The target is OE_4661R, a UPF0146 family protein from Halobacterium salinarum. Its binding site consists mostly of loops, with a little helix and strand. The binder is an antibody Fv, numbered sequentially along each chain.

Target sequence: MTQPPTVAAVLAAHSRVVEVGIGARPDVAAALAERGCAVTATDIEACTVPETVRFVRDDVTDPERAVYEAADAVYALRCPPELQRAVVDVAGAVGAACYLTTLGGEPVVVPVSERRTVASGALFVARDA

Starting design: VH: QVQLQESGPGLVKPSETLSLTCTVSGFSHEIKNAHWVRQAPGKGLEWLGVIDSEGDTLYNTPFTSRLTISVDTSKNQFSLKLSSVTAADTAVYYCARADDGAFDHWGQGTLVTVSS VL: EIVLTQSPDFQSVTPKEKVTITCRASQSYYHISHWYQQKPDQSPKLLIKHASTLQSGIPSRFSGSGSGTDFTLTINSLEAEDAATYYCQQAGGNAFTFGQGTKLEIK

Predicted complex (target, then binder):
């Protein structure tokens, strides 16, 4: 009986996390907050998030560094290839780990140190902290 | 190994809805997405869209108003509905799986003819 | 949106000769070409993944190269069984895109 962990279970090793591009799917951020993580969610458009998640409007391709400064990890779910480098760059700028998932078998176009199996598919470690 | 098999009616009348099913056999943990790709007779490959196992979709822009892709995880089935069809929708329809940007598994395809 | 343009559209070739098919992408930043072979009445078959990675069971006479906007499929010593249509493909911009295809025939 071995089921792969959820994305939230893996990311819960980090204390302070930022989700880039939360959109309409706050379930991972909510799960991390329930596990005791400090969770900030960003998007270029205003999004509804649970009360336990902080939301900041931000464009990861022109990021406000203060949003990410204290993060232990930055992650993006269903991240399209064209945004992946920007997510990695902002994580690198603040010394944070970086994780990505992709939608529909879309590629990972940044260097990856590890591909982890999670319940929803693959979680790519794009930067170790 | 994972196998993909398309099924559905081979003849559809103009203005009606084309409806196809892709049945996945093998371990369900290996299939995390299903794509639909079509090929009109004598023409090239055209990507229509994708759904992942959690129900998130991407549709090729020309089809966004007519295309619905869905998943029934209890049956290991993915479905395609294309509304308001014309003769231009006559094609072989494939389901396929993508990994890291490439289609590494394909069904055998099913011909759908749109004709009165 | 990414547009993939293959060249040539069609080529009639002599067995044992080298064949080169090119694929040019309208944008380059993060996309890598994959290559497929499709014989009549068959599903496409993945030949090369990520520009140059030959797939299991594919003869070593097939190779791929390229980066940026320009990608190439090479068949070093053409065999009669290689008569087929070849497609390049990329994923990006929330889409999966195929080139228009290159048909190879044997003289």
């Amino acid at each position: 009986m071995t089921q792969p962990p959820t994305v939230a279970a893996v990311l819960a090793a980090h204390s302070r996390v930022v989700e880039v591009g939360i959109g309409a799917r706050p379930d991972v951020a909510a799960a991390l907050a329930e596990r005791g993580c400090a969770v900030t969610a960003t998007d270029i458009e205003a999004c509804t998030v649970p009360e336990t998640v902080r939301f900041v409007r931000d464009d990861v391709t022109d990021p406000e560094r203060a949003v990410y400064e204290a993060a232990d990890a930055v992650y993006a779910l269903r991240c399209p290839p064209e945004l992946q480098r920007a997510v990695v760059d902002v994580a690198g700028a603040v010394g944070a780990a970086c994780y990505l998932t992709t939608l529909g078998g879309e590629p990972v176009v940044v260097p990856v140190s590890e591909r982890r199996t999670v319940a929803s598919g693959a979680l790519f470690v794009a930067r170790d902290a | 190994q994972v196998q993909l098999q398309e099924s559905g009616p081979g003849l559809v009348k103009p203005s009606e809805t084309l409806s196809l099913t892709c049945t996945v056999s093998g371990f369900s943990h290996e299939i995390k997405n299903a794509h639909w790709v079509r090929q009109a007779p004598g023409k090239g490959l055209e990507w229509l869209g994708v759904i992942d196992s959690e129900g998130d979709t991407l549709y090729n822009t020309p089809f966004t108003s007519r295309l619905t892709i869905s998943v029934d995880t209890s049956k290991n089935q993915f479905s395609l509905k294309l509304s308001s069809v014309t003769a231009a929708d006559t094609a072989v329809y494939y389901c396929a799986r993508a990994d890291d940007g490439a289609f590494d598994h394909w069904g055998q395809g099913t011909l759908v003819t749109v004709s009165s | 949106e990414i547009v993939l343009t293959q060249s040539p559209d069609f080529q009639s070739v002599t067995p044992k000769e080298k064949v080169t098919i090119t694929c040019r992408a309208s944008q380059s930043y993060y996309h890598i070409s994959h290559w497929y072979q499709q014989k009549p009445d068959q599903s496409p078959k993945l030949l090369i993944k990520h520009a140059s990675t030959l797939q299991s069971g594919i003869p070593s006479r097939f190779s791929g190269s390229g980066s940026g906007t320009d990608f190439t499929l090479t068949i070093n010593s053409l065999e009669a069984e290689d008569a087929a249509t070849y497609y390049c493909q990329q994923a990006g911009g929330n889409a999966f895109t195929f080139g228009q295809g290159t048909k190879l025939e044997i003289k």

At the start, the target's loop from Leu103 to Val109 meets both chains, and acidic heavy-chain residues pair with target Arg25, Arg78 and Arg115. All structures and binding outcomes here are computed, and none has been measured. Each variant is made from the template, the best design so far.

Scoring of light Y30N places its predicted binding about level with the template, which is retained. In CDR-L1, light Tyr30 rests against target Pro81, Glu82 and Val109, whereas asparagine only grazes target Arg85 and Val109. Light Tyr29 and His31 come against target Glu82, which may make up for the missing ring.

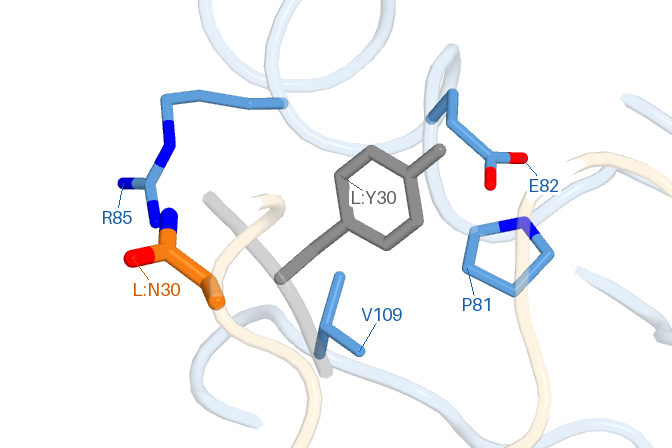
Light Y30N with target Pro81, Glu82, Arg85 and Val109, showing the old side chain in gray, the new one in orange and the target in blue. The close-ups each come from a single predicted structure, whose polar contacts are dashed; some don't hold up in repeat predictions, and the text doesn't count them.

One would expect the light N94V variant to bind about as tightly as the template, and it is set aside. The CDR-L3 asparagine only brushes target Pro80, Glu82 and Glu106, and valine just reaches Glu82. Neither side chain seems engaged enough for its polarity to matter.

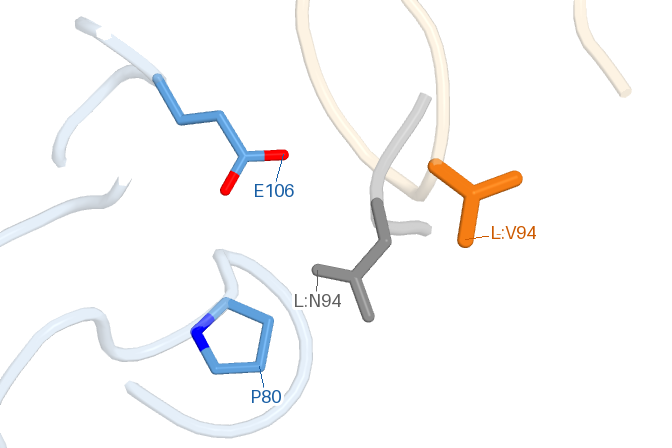
Light N94V with target Pro80 and Glu106.

The heavy N33Q variant is a keeper, predicted to bind the target better. Both amides lie against target Gly104 from CDR-H1. Glutamine may fit that backbone differently, but the contacts do not explain the gain: the only addition puts heavy Glu54 near target Asp27, a like charge.

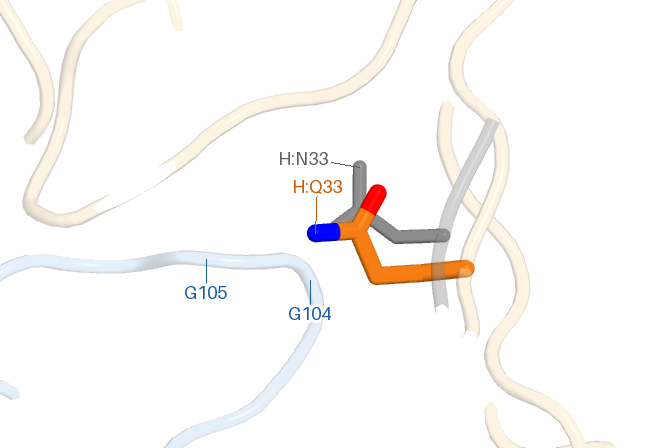
Heavy N33Q with target Gly104 and Gly105.

In the modelled complex, heavy D56K is an affinity-reducing change and is dropped. The CDR-H2 aspartate forms salt bridges with target Arg25 and Arg78. Lysine touches target Arg78 and Leu103 but loses both bridges, and its positive charge is probably unwelcome beside the arginines.

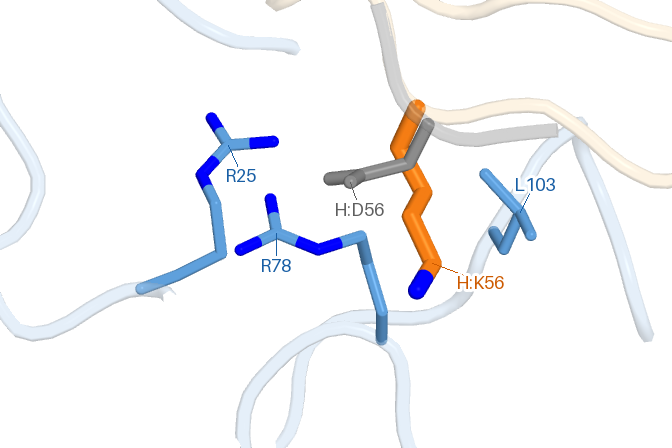
Heavy D56K with target Arg25, Arg78 and Leu103.

Owing to heavy D56Y, heavy D100Q and light A91Y together, the complex is predicted to strengthen, and all three enter the template. Heavy Tyr56 trades salt bridges for packing against target Arg25 and Arg78, whose flat charged groups suit an aromatic ring, while heavy Asp52 takes up a bridge to Arg78. In CDR-H3, heavy Gln100 keeps the hydrogen bonds to the backbone of target Gly105 and Val108 but loses contact with Pro107. In CDR-L3, where alanine reaches only target Pro107, light Tyr91 also covers Pro81 and Glu106 and hydrogen-bonds to the latter. No single change can be credited.

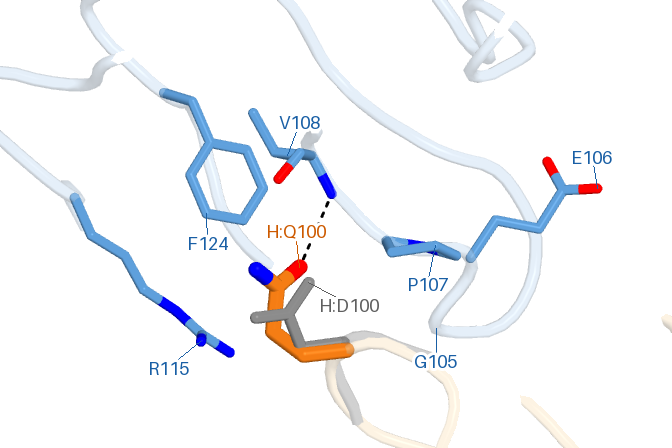
Heavy D100Q with target Gly105 through Val108, Arg115 and Phe124.

Once light Y91F is introduced, the computed interaction strengthens, and this becomes the template. Phenylalanine keeps the packing against target Pro81, Glu106 and Pro107 without the hydrogen bond, and heavy Ala98 gains contact with target Gly105. In this setting, the hydroxyl's bond may not repay the cost of shedding water.

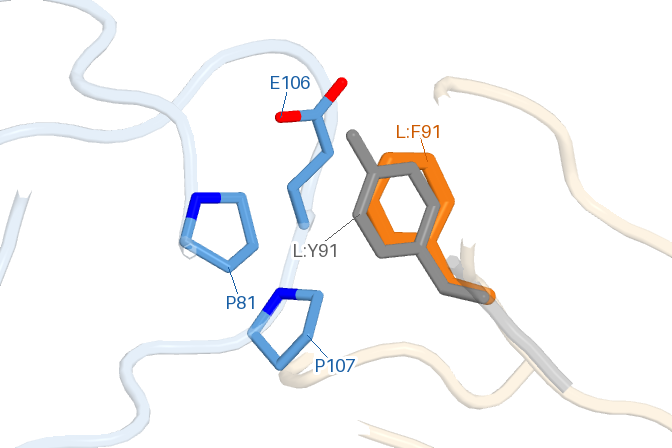
Light Y91F with target Pro81, Glu106 and Pro107.

Scoring of heavy L58R places its predicted binding above the template, so it is carried forward. Leucine at this CDR-H2 position scarcely reaches target Leu103 and Glu106. The longer arginine lies against the former and forms a salt bridge with the latter, a likely source of the gain.

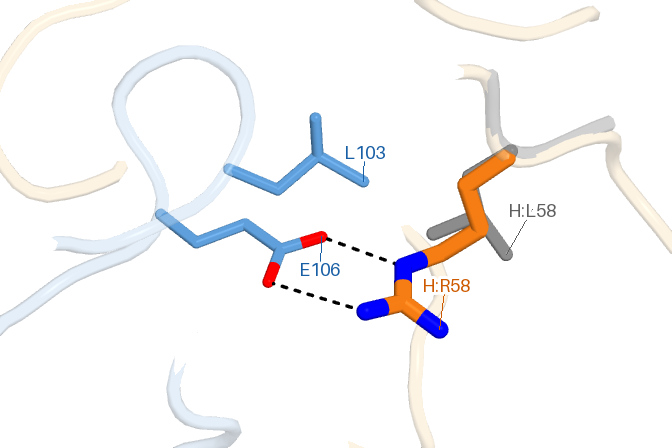
Heavy L58R with target Leu103 and Glu106.

One would expect the heavy Y56F variant to bind about as tightly as the template, so tyrosine stays. Either ring sits against target Arg25 and Arg78, suggesting that the hydroxyl adds little.

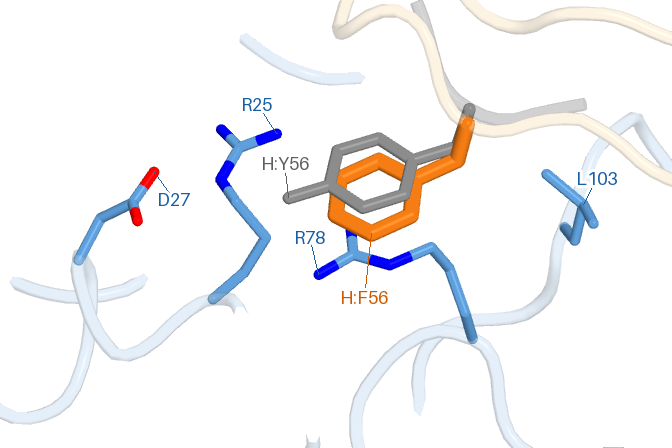
Heavy Y56F with target Arg25, Asp27, Arg78 and Leu103.

The heavy D99H variant is one to drop, with weaker predicted binding. The CDR-H3 aspartate pairs with target Arg115, while histidine makes only glancing contact with target Gly105. New packing by heavy Glu30 and Val50 apparently cannot replace the salt bridge.

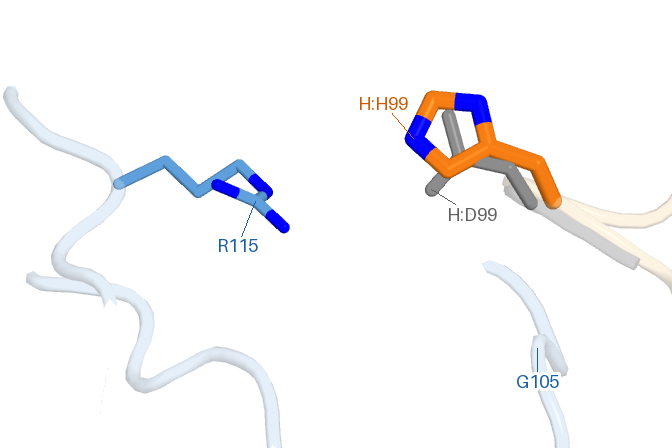
Heavy D99H with target Gly105 and Arg115.

In the modelled complex, the combination of heavy H29F, heavy K32H and light F91M is roughly affinity-neutral and is not adopted. In CDR-H1, heavy Phe29 reaches target Pro4 where histidine has no lasting contact, and heavy His32 meets target Ser120 and Gly121 as lysine does. Light Met91 covers the same target residues as phenylalanine. A large nonpolar side chain may suffice there, though gains and losses could be cancelling.

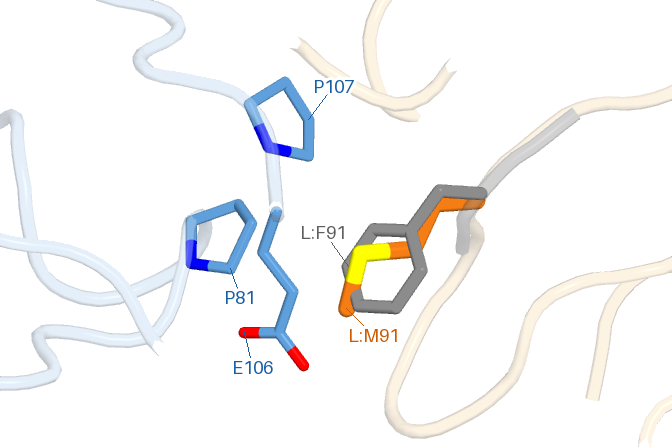
Light F91M with target Pro81, Glu106 and Pro107.

Owing to heavy V50H, the complex is predicted to weaken greatly, and valine is retained. This CDR-H2 valine lightly touches target Leu103 and Gly104. With histidine, the binder cannot be placed reliably, so its contacts offer no explanation. One possibility is that the larger polar ring crowds the space the target's loop needs.

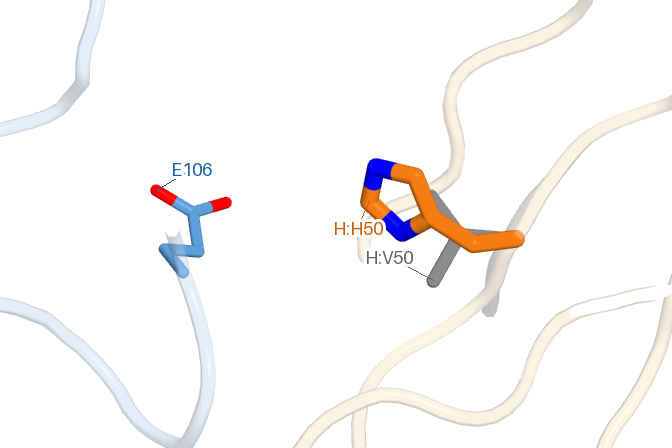
Heavy V50H with target Glu106, the old binder laid onto the new pose.

Once heavy K32S, heavy Q33N and light F91Y are introduced, the computed interaction stays much the same, and the template stands. Serine loses most of lysine's contact with target Ser120 and Gly121, though heavy Glu54 comes against Ser120. Heavy Asn33 still meets target Gly104, and light Tyr91 regains its hydrogen bond to target Glu106. Two earlier gains are reversed without a clear cost, so their value may depend on the surrounding residues.

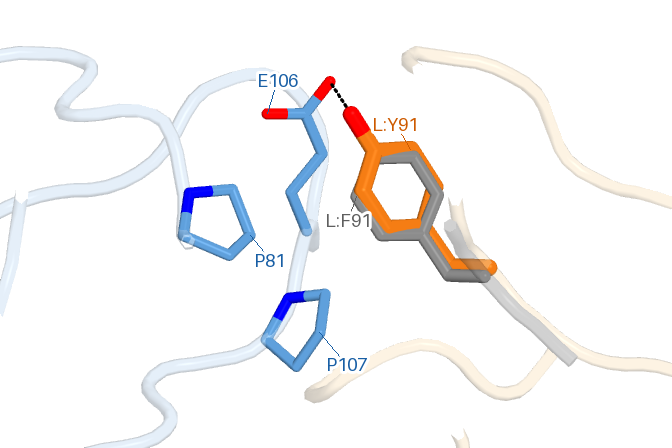
Light F91Y with target Pro81, Glu106 and Pro107.

Scoring of heavy H29M, A98N and Q100H together places predicted binding far below the template, and none is kept. Heavy position 29 has no stable target contact before or after. Heavy Asn98 only skims target Gly104 and Gly105, whereas alanine sits against Gly105. Heavy His100 keeps the backbone bond to target Gly105 but loses the hydrogen bond to Val108 and the packing against Phe124. A poorer fit of CDR-H3 along the target's loop is plausible, but the changes cannot be separated.

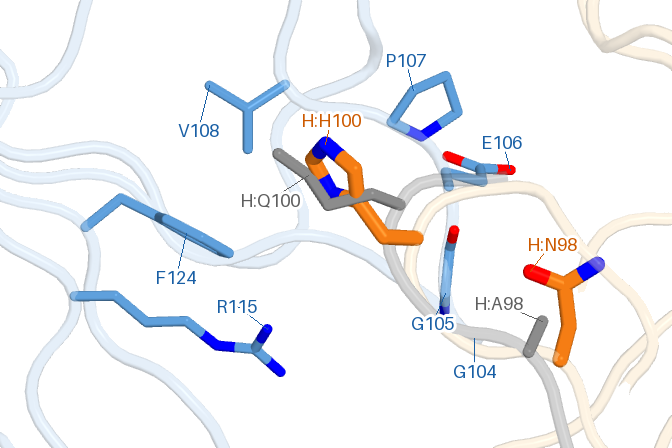
Heavy Q100H and A98N with target Gly104 through Val108, Arg115 and Phe124.

One would expect the variant with heavy E54Y, Y56L and D99Q to bind much more weakly, and it is discarded. Heavy Tyr54 gives up glutamate's salt bridge to target Arg78 for packing and hydrogen bonds at the backbone of target Ala119 and Ser120. Heavy Leu56 still touches target Arg25 and Arg78, without a ring. Heavy Gln99 loses the bridge to target Arg115. The lost charge pairs probably outweigh the new contacts, in line with heavy D99H.

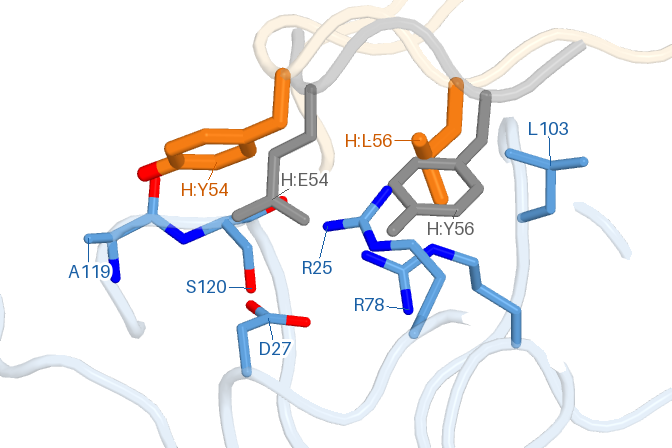
Heavy E54Y and Y56L with target Arg25, Arg78, Ala119 and Ser120.

The heavy Q33D variant brings no clear predicted gain or loss, so glutamine stays. Aspartate rests against target Gly104 as both amides do. Since it is as short as asparagine, length alone does not explain the earlier advantage of glutamine.

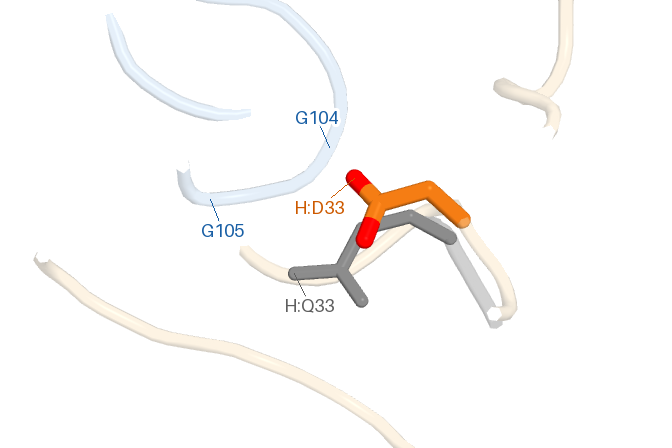
Heavy Q33D with target Gly104 and Gly105.

The best design overall carries heavy N33Q, D56Y, L58R and D100Q with light A91F. It is predicted to bind far better than the start, and its interface is modelled with confidence.

Final design: VH: QVQLQESGPGLVKPSETLSLTCTVSGFSHEIKQAHWVRQAPGKGLEWLGVIDSEGYTRYNTPFTSRLTISVDTSKNQFSLKLSSVTAADTAVYYCARADQGAFDHWGQGTLVTVSS VL: EIVLTQSPDFQSVTPKEKVTITCRASQSYYHISHWYQQKPDQSPKLLIKHASTLQSGIPSRFSGSGSGTDFTLTINSLEAEDAATYYCQQFGGNAFTFGQGTKLEIK

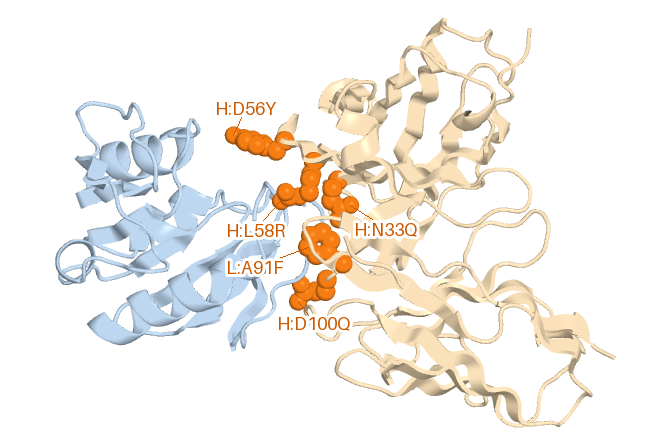
The final complex, with the target in pale blue, the binder in pale orange and side chains that differ from the start as orange spheres.

The predictions favor a binder that holds the backbone of the target's loop and matches the charges around it. Heavy His35, Gln100 and Gly101 supply the hydrogen bonds to target Gly104, Gly105 and Val108. The charges call for an acid at heavy 99 facing target Arg115, acids at heavy 52 and 54 facing target Arg78, and arginine at heavy 58 facing target Glu106. The favored packing comes from an aromatic ring at heavy 56, against target Arg25 and Arg78, and a large nonpolar side chain such as phenylalanine at light 91, against target Pro81 and Pro107. Glutamine and aspartate serve about equally at heavy 33, and light 30 and 94 tolerate the changes tried.

The predictions argue against lysine at heavy 56, histidine in place of the compact heavy Val50, and loss of the acid at heavy 99. They also suggest caution in replacing heavy Ala98 and Gln100, though that evidence comes from combined changes.